# Variants of a minibinder against a HAD superfamily hydrolase

The target is a HAD superfamily hydrolase (TIGR01549 family) from Bacillales.

Target sequence: MAGIRAIIFDFDGTLFQTEQLAIPSFIKTFEQLKKDGYFIPILPSKQKMLGVIGMTLEKIWKELLPNLSKEAHEKANRYMLENELKGVKNGLGSLYPKVKETLKVLKESGYLLFIASNGLEFYVKNLANTFDIDHLFAQIYTAGEHQTKSKVDLVAKILKDYGIERAVMVGDRSSDIEAGKVNNLPTIGCDFGFADDHELIGADIKIQSFDQLPHAIHQIL

Starting binder sequence: GLEELDETWNKSFKLRSEFKRYASEGNEKKAKKAKRKMDEEYKKFQEEQRKKEGDDDPTEDEKDMVIIIEFLYEMADKKFKKYINN

Backbone model:
């Protein structure tokens, strides 16, 4: 008897081309902090900004602005939220090609779909709604919402809450691969975005475009 | 407080989702009904924010929630205007 089958997705860099929104928003945030009088003599590089996409906000600012106070990081949070929302209003950001169509196929095939994200609950849910994919997921899980510190814990909670017996973890970062491995799930690495190739070491299958996902899942489930 | 804002966000998010779903299905009557409910909820939200002016300073989390609620409504309203004009 086949049990509940699920597919668990990261959001940033897996479903959504987050760099199109986040990079301009980071730059505006740094400029606003400089205008407030904070010392940022050299802006973080684009490569460094790309490297933190998908982390919790706390970790992002510790990586990008390690010399600034917690109060400065809290201002950065607000500036970033405002800048990202303004960016979305102005048309920044998009899903990867074929994401919506592929998710529909997977749902119609009987899979429960989940998002496990380190992003802010309201931000992730609003973006998923804005790009018309939220209704395809049984639930969207975020680190802040569930008071978890890692993707590993989010995935474990999804499995427990829904009684899931068989699942696949899909993501573009080493944290996604780790989350799958620790939870004894097969892993599919998304090799079509901004993440370093080394991040996918250990993935059971790598895909070069999102529409390859149904075939990849059939190979490992 | 934050509990009241969280409830407002959840209700607004649900109504936005209903509007977008019915609009995509071509169900004009239900889409307009969902949008009317959204307008009513947003009007209540705006009135409550005006009544609180000058009472207590909002927390940072409360400020974030207000911004998010406004964004949710603005994007839905923009989509509705496009829907009606086509």

However plausible they look, all structures and binding effects here are computed rather than measured.

1. I68E replaces the binder's Ile68, which lies in helix 3 against target Leu81 and Phe122. Predicted binding by this variant resembles that of the starting design, which remains the current lead. The glutamate keeps both contacts, reaches target Tyr123 and hydrogen-bonds to target Asn126. The cost of placing a charge among hydrophobic side chains may cancel these gains.

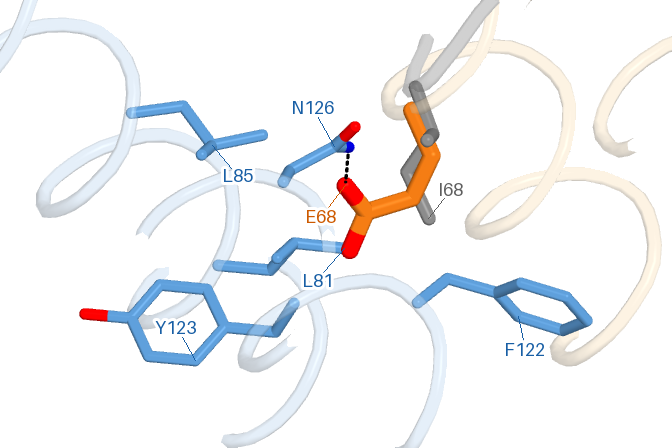
I68E, with the old side chain in gray, the new one in orange, and target Leu81, Leu85, Phe122, Tyr123 and Asn126 in blue. Dashes in these pictures mark polar contacts in a single prediction; a bond that most other predictions lack is treated as absent in the text.

2. K63R changes a helix 3 lysine that rests against target Arg78. The variant is predicted to perform on par with the current lead and is not kept. Arginine touches the same residue and holds a positive charge close to it, so the local chemistry probably changes little.

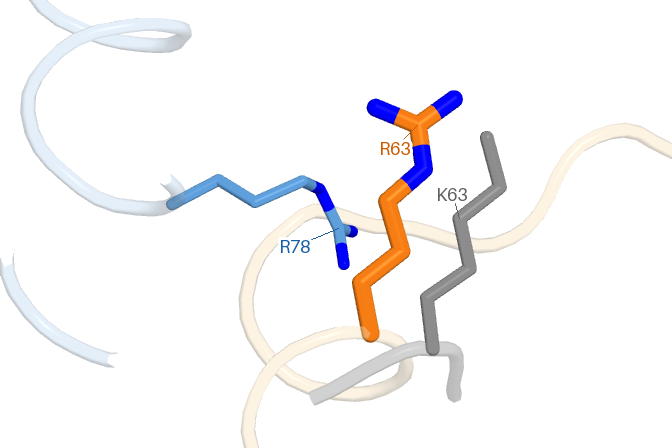
K63R beside target Arg78.

3. F71R/E74I alters two helix 3 residues: Phe71, which contacts target Leu85, Val88, Lys89 and Asn126, and Glu74, which forms a salt bridge with target Lys89. With both replacements made, the binder is expected to bind far worse. The variant cannot be placed reliably on the target, so its contacts are unknown. Losing the aromatic packing, the salt bridge or both could be responsible.

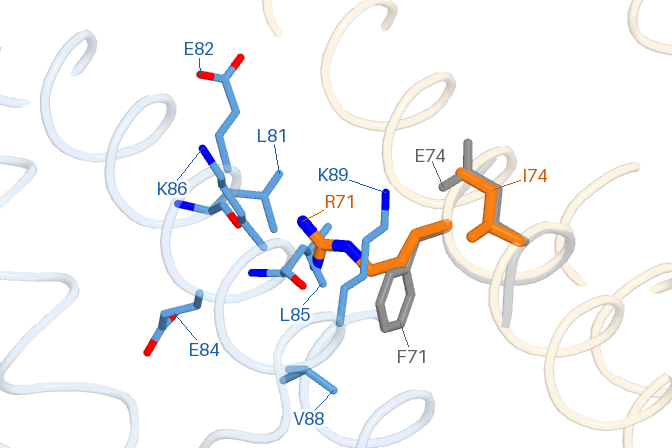
F71R/E74I laid onto the earlier design's pose, with target Leu81, Glu82, Glu84, Leu85, Lys86, Val88 and Lys89.

4. D64M replaces a helix 3 aspartate that touches target Leu81. The predicted interaction is reinforced, and this variant becomes the current lead. Met64 lies against target Asn77 and Arg78 as well as Leu81, and binder Ile67 also picks up the latter two. A flexible, nonpolar side chain likely suits the leucine and the arginine's hydrocarbon stem better than a short carboxylate does.

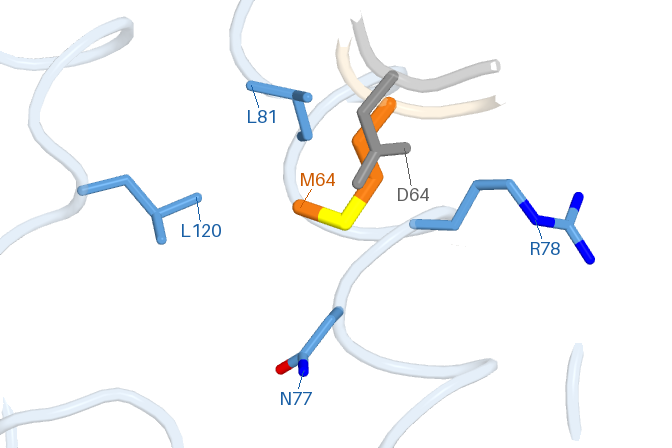
D64M with target Asn77, Arg78, Leu81 and Leu120.

5. F13Y adds a hydroxyl to the binder's Phe13, which sits in helix 1 against target Lys125 and Asn129. Modelled binding resembles that of the current lead, so phenylalanine stays. Tyrosine preserves the packing and adds a hydrogen bond to target Asp134. That bond may merely replace bonds to water, bringing little net benefit.

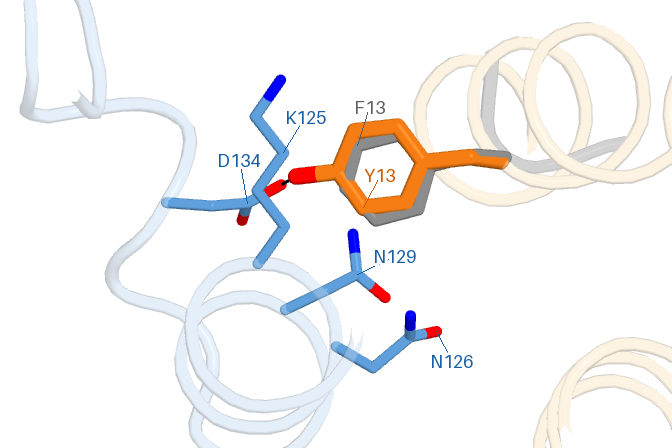
F13Y with target Lys125, Asn126, Asn129 and Asp134.

6. M64I/F71L changes binder Met64, which contacts target Asn77, Arg78 and Leu81, and binder Phe71, which covers target Leu85, Val88, Lys89 and Asn126. Against the target, this variant is predicted to perform far worse than the current lead. No dependable binding arrangement emerges. Both new side chains are hydrophobic but have less reach, suggesting that shape matters, although their effects cannot be separated.

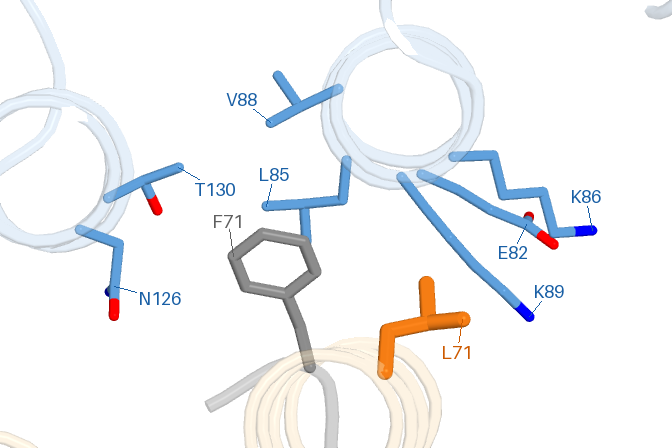
F71L with target Glu82, Leu85, Lys86, Val88, Lys89, Asn126 and Thr130.

7. S24R replaces a helix 1 serine that makes no lasting contact with the target. If it is made, the binder is predicted to bind better, and the current lead now carries D64M/S24R. Arg24 reaches target His135, while binder Arg16 hydrogen-bonds to target Asn126 and binder Glu60 settles against target Lys75 and Arg78. The longer side chain probably extends the interface across a gap that serine cannot span.

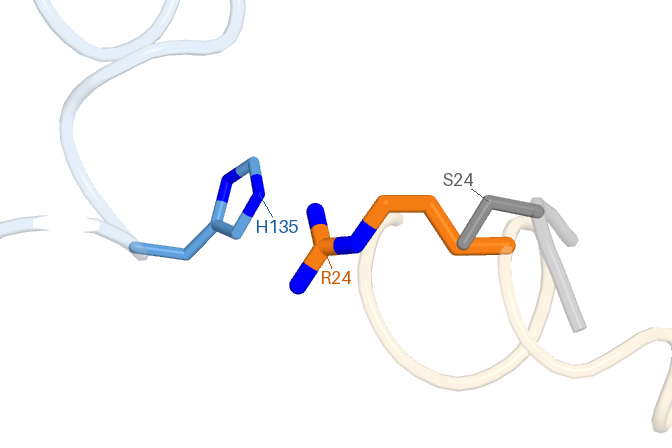
S24R beside target His135.

8. I67F puts an aromatic ring in place of the helix 3 isoleucine that touches target Arg78 and Glu82. The replacement undermines the computed interaction. Phe67 keeps target Glu82 but trades Arg78 for Leu85 and Lys86, and binder Lys63 and Glu60 lose their packing with target Arg78 and Lys75, respectively. The bulkier ring may disturb how this stretch of helix sits.

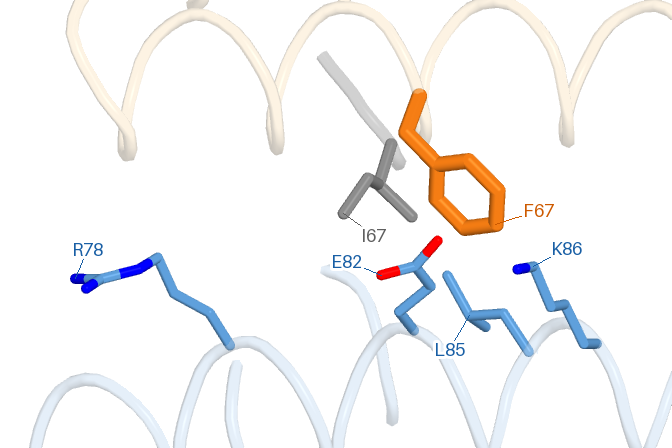
I67F with target Arg78, Glu82, Leu85 and Lys86.

9. F13T exchanges the helix 1 ring lying on target Lys125 and Asn129 for a small polar side chain. Predicted binding trails that of the current lead. Thr13 has no consistent target contact, and binder Lys79 loses its salt bridge with target Asp132. Threonine appears too short to cover the surface that phenylalanine and tyrosine both reach.

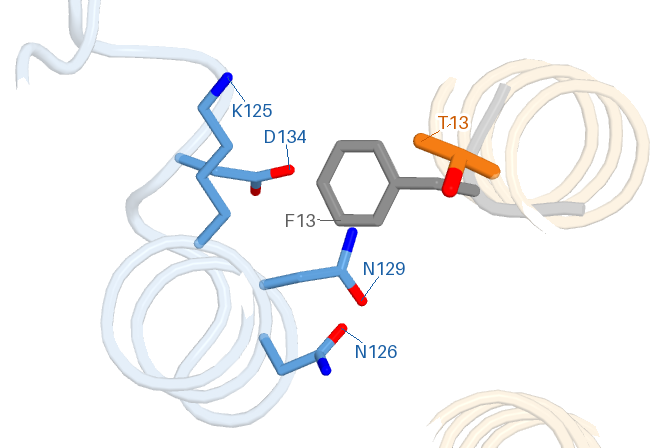
F13T with target Lys125, Asn126, Asn129 and Asp134.

10. F13E swaps the same ring, with its contacts to target Lys125 and Asn129, for an acidic side chain. This variant is predicted to perform far worse than the current lead. Glu13 only grazes target Lys125, despite their opposite charges. Beyond the lost packing, a carboxylate near target Asp134 may be unfavorable, which could explain why glutamate costs more than threonine.

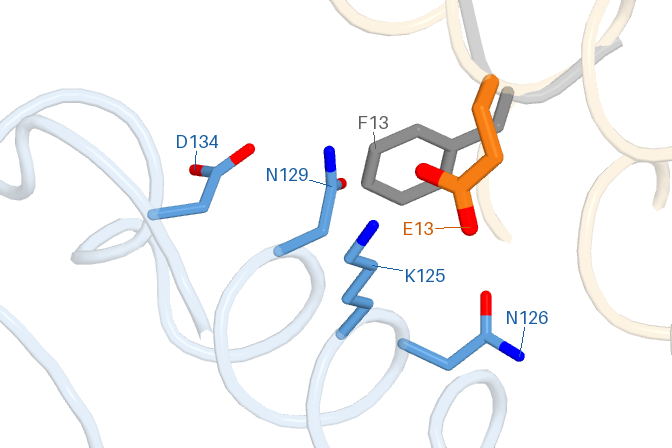
F13E with target Lys125, Asn126, Asn129 and Asp134.

11. M64W enlarges the helix 3 residue that lies along target Asn77, Arg78 and Leu81. With this replacement, the binder is expected to bind worse. Trp64 retains target Arg78 and Leu81 but misses Asn77. Binder Asp61 gains a salt bridge to target Arg78, while binder Lys63 loses contact with it. The rigid indole probably follows this surface less well than methionine does.

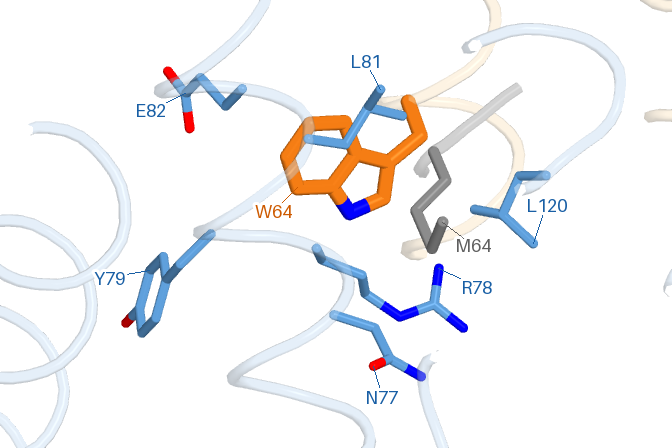
M64W with target Asn77, Arg78, Tyr79, Leu81, Glu82 and Leu120.

12. K20E/F71L changes helices 1 and 3. Binder Lys20 hydrogen-bonds to target Asn129 and pairs with Asp132, while binder Phe71 contacts target Leu85, Val88, Lys89 and Asn126. Together, the replacements undermine the predicted interaction. Glu20 still bonds to target Asn129, but loses the salt bridge and sits near the target's negative Asp134. Leu71 touches only target Leu85 and Lys86. Charge repulsion and reduced packing may both contribute.

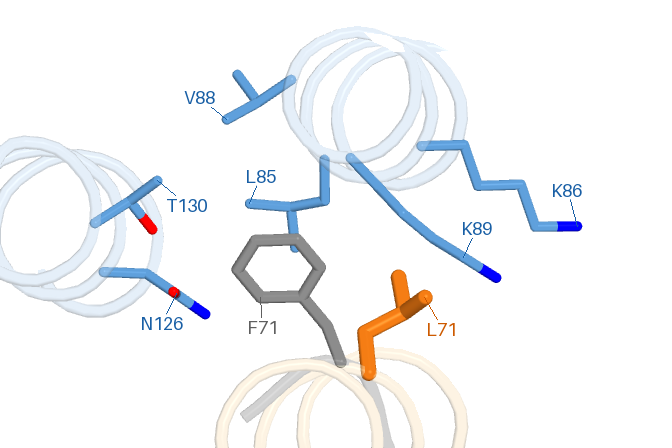
F71L with target Leu85, Lys86, Val88, Lys89, Asn126 and Thr130.

13. I68Q introduces a neutral amide where binder Ile68 meets target Leu81 and Phe122. Predicted binding far surpasses that of the current lead, so I68Q is carried forward with D64M/S24R. Gln68 keeps both contacts and hydrogen-bonds to the backbone of target Tyr123. In helix 1, binder Asp6 now touches target Phe122, and binder Arg16 bonds to the backbone of target Asn126. Comparison with the similarly shaped glutamate suggests that this site rewards hydrogen bonding when it comes without a charge.

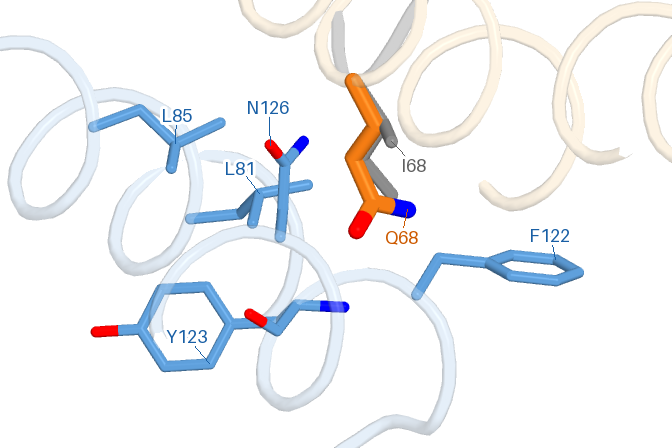
I68Q with target Leu81, Leu85, Phe122, Tyr123 and Asn126.

14. L72F replaces a helix 3 leucine that touches target Asn126. If it is made, the binder is predicted to bind far worse. Phe72 still touches that asparagine, but binder Arg16 loses its hydrogen bonds to it, and binder Asp6 leaves target Phe122. The ring may crowd the polar contacts around target Asn126, and a new salt bridge from binder Lys20 to target Asp134 apparently cannot compensate.

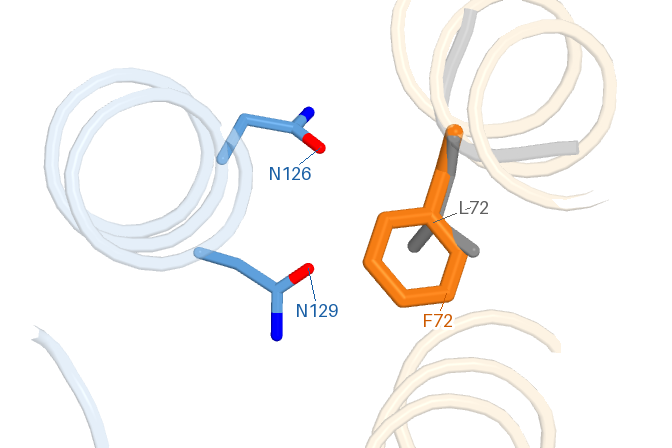
L72F with target Asn126 and Asn129.

15. E60Y replaces the helix 3 glutamate that lies against target Arg78 and forms a salt bridge with it. The modelled interaction is severely undermined. Tyr60 instead contacts target Glu74 and Asn77, hydrogen-bonding to the latter, and binder Asp6 loses target Phe122. The missing charge pair is a likely cause, especially with the binder's positive Lys63 so near target Arg78.

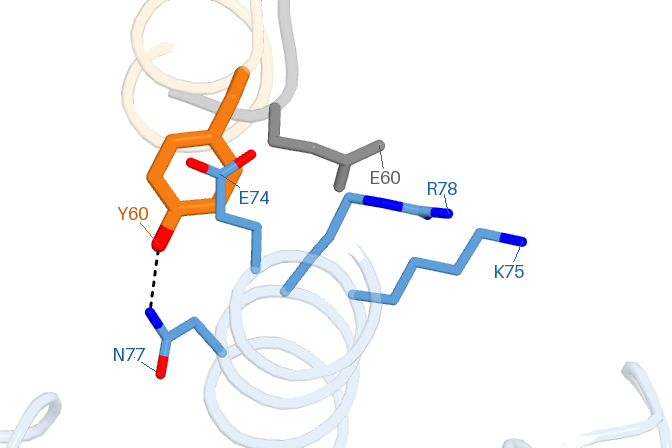
E60Y with target Glu74, Lys75, Asn77 and Arg78.

16. D6K/I67L changes Asp6 in helix 1, which touches target Phe122, and Ile67 in helix 3, which touches target Arg78, Leu81 and Glu82. Owing to this pair, the predicted interaction is reinforced, and both are kept. Lys6 stays on target Phe122, and Leu67 retains target Leu81 and Glu82. Binder Gln68 gains packing with target Tyr123, as does binder Phe71 with target Leu127. Helix 3 may seat more snugly, but neither replacement can be credited alone.

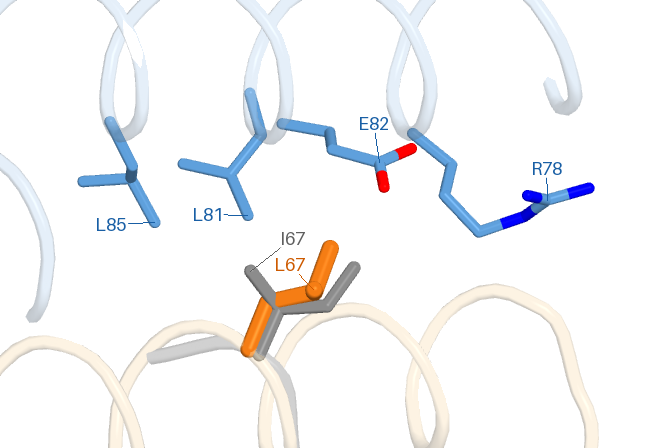
I67L with target Arg78, Leu81, Glu82 and Leu85.

The best design overall carries D6K/S24R/D64M/I67L/I68Q and is predicted to bind far better than the starting design.

Final binder sequence: GLEELKETWNKSFKLRSEFKRYAREGNEKKAKKAKRKMDEEYKKFQEEQRKKEGDDDPTEDEKMMVLQIEFLYEMADKKFKKYINN

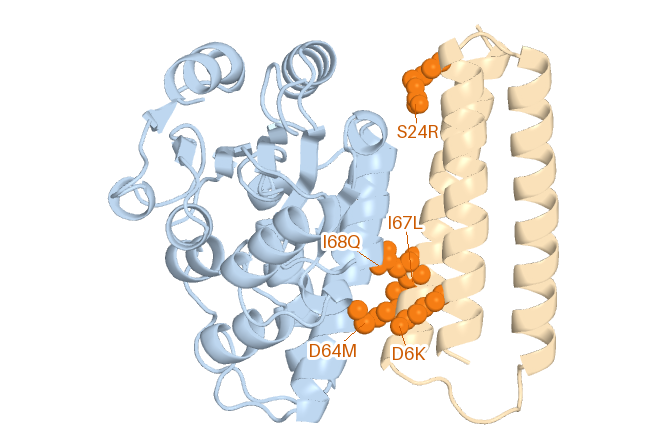
The final complex, with the target in pale blue, the binder in pale orange and side chains that differ from the start as orange spheres.

On binder helix 3, the predictions favor a flexible, nonpolar methionine at 64 against target Asn77, Arg78 and Leu81, and a neutral glutamine at 68 beside target Phe122 and Tyr123. The glutamine's exact hydrogen bond is less certain, since the final model shows a backbone bond with target Asn126 instead. An acidic residue at 60 is favored opposite target Arg78. Binder Phe71, over target Leu85 and Val88, and binder Glu74, paired with target Lys89, look worth keeping, although neither is replaced alone.

On binder helix 1, the predictions favor an aromatic ring at 13 against target Lys125 and Asn129, and a long arginine at 24 reaching target His135. The best design also keeps Arg16 bonded to target Asn126 and Asn129, and Lys20 paired with target Asp132. Binder Lys6 and Leu67 are supported only in combination.

The predictions disfavor bulky aromatic residues at binder positions 64, 67 and 72, small or acidic residues at 13, and trading the charge at 60 for a ring. An added hydrogen bond or salt bridge does not by itself ensure better predicted binding, particularly when neighboring contacts are lost.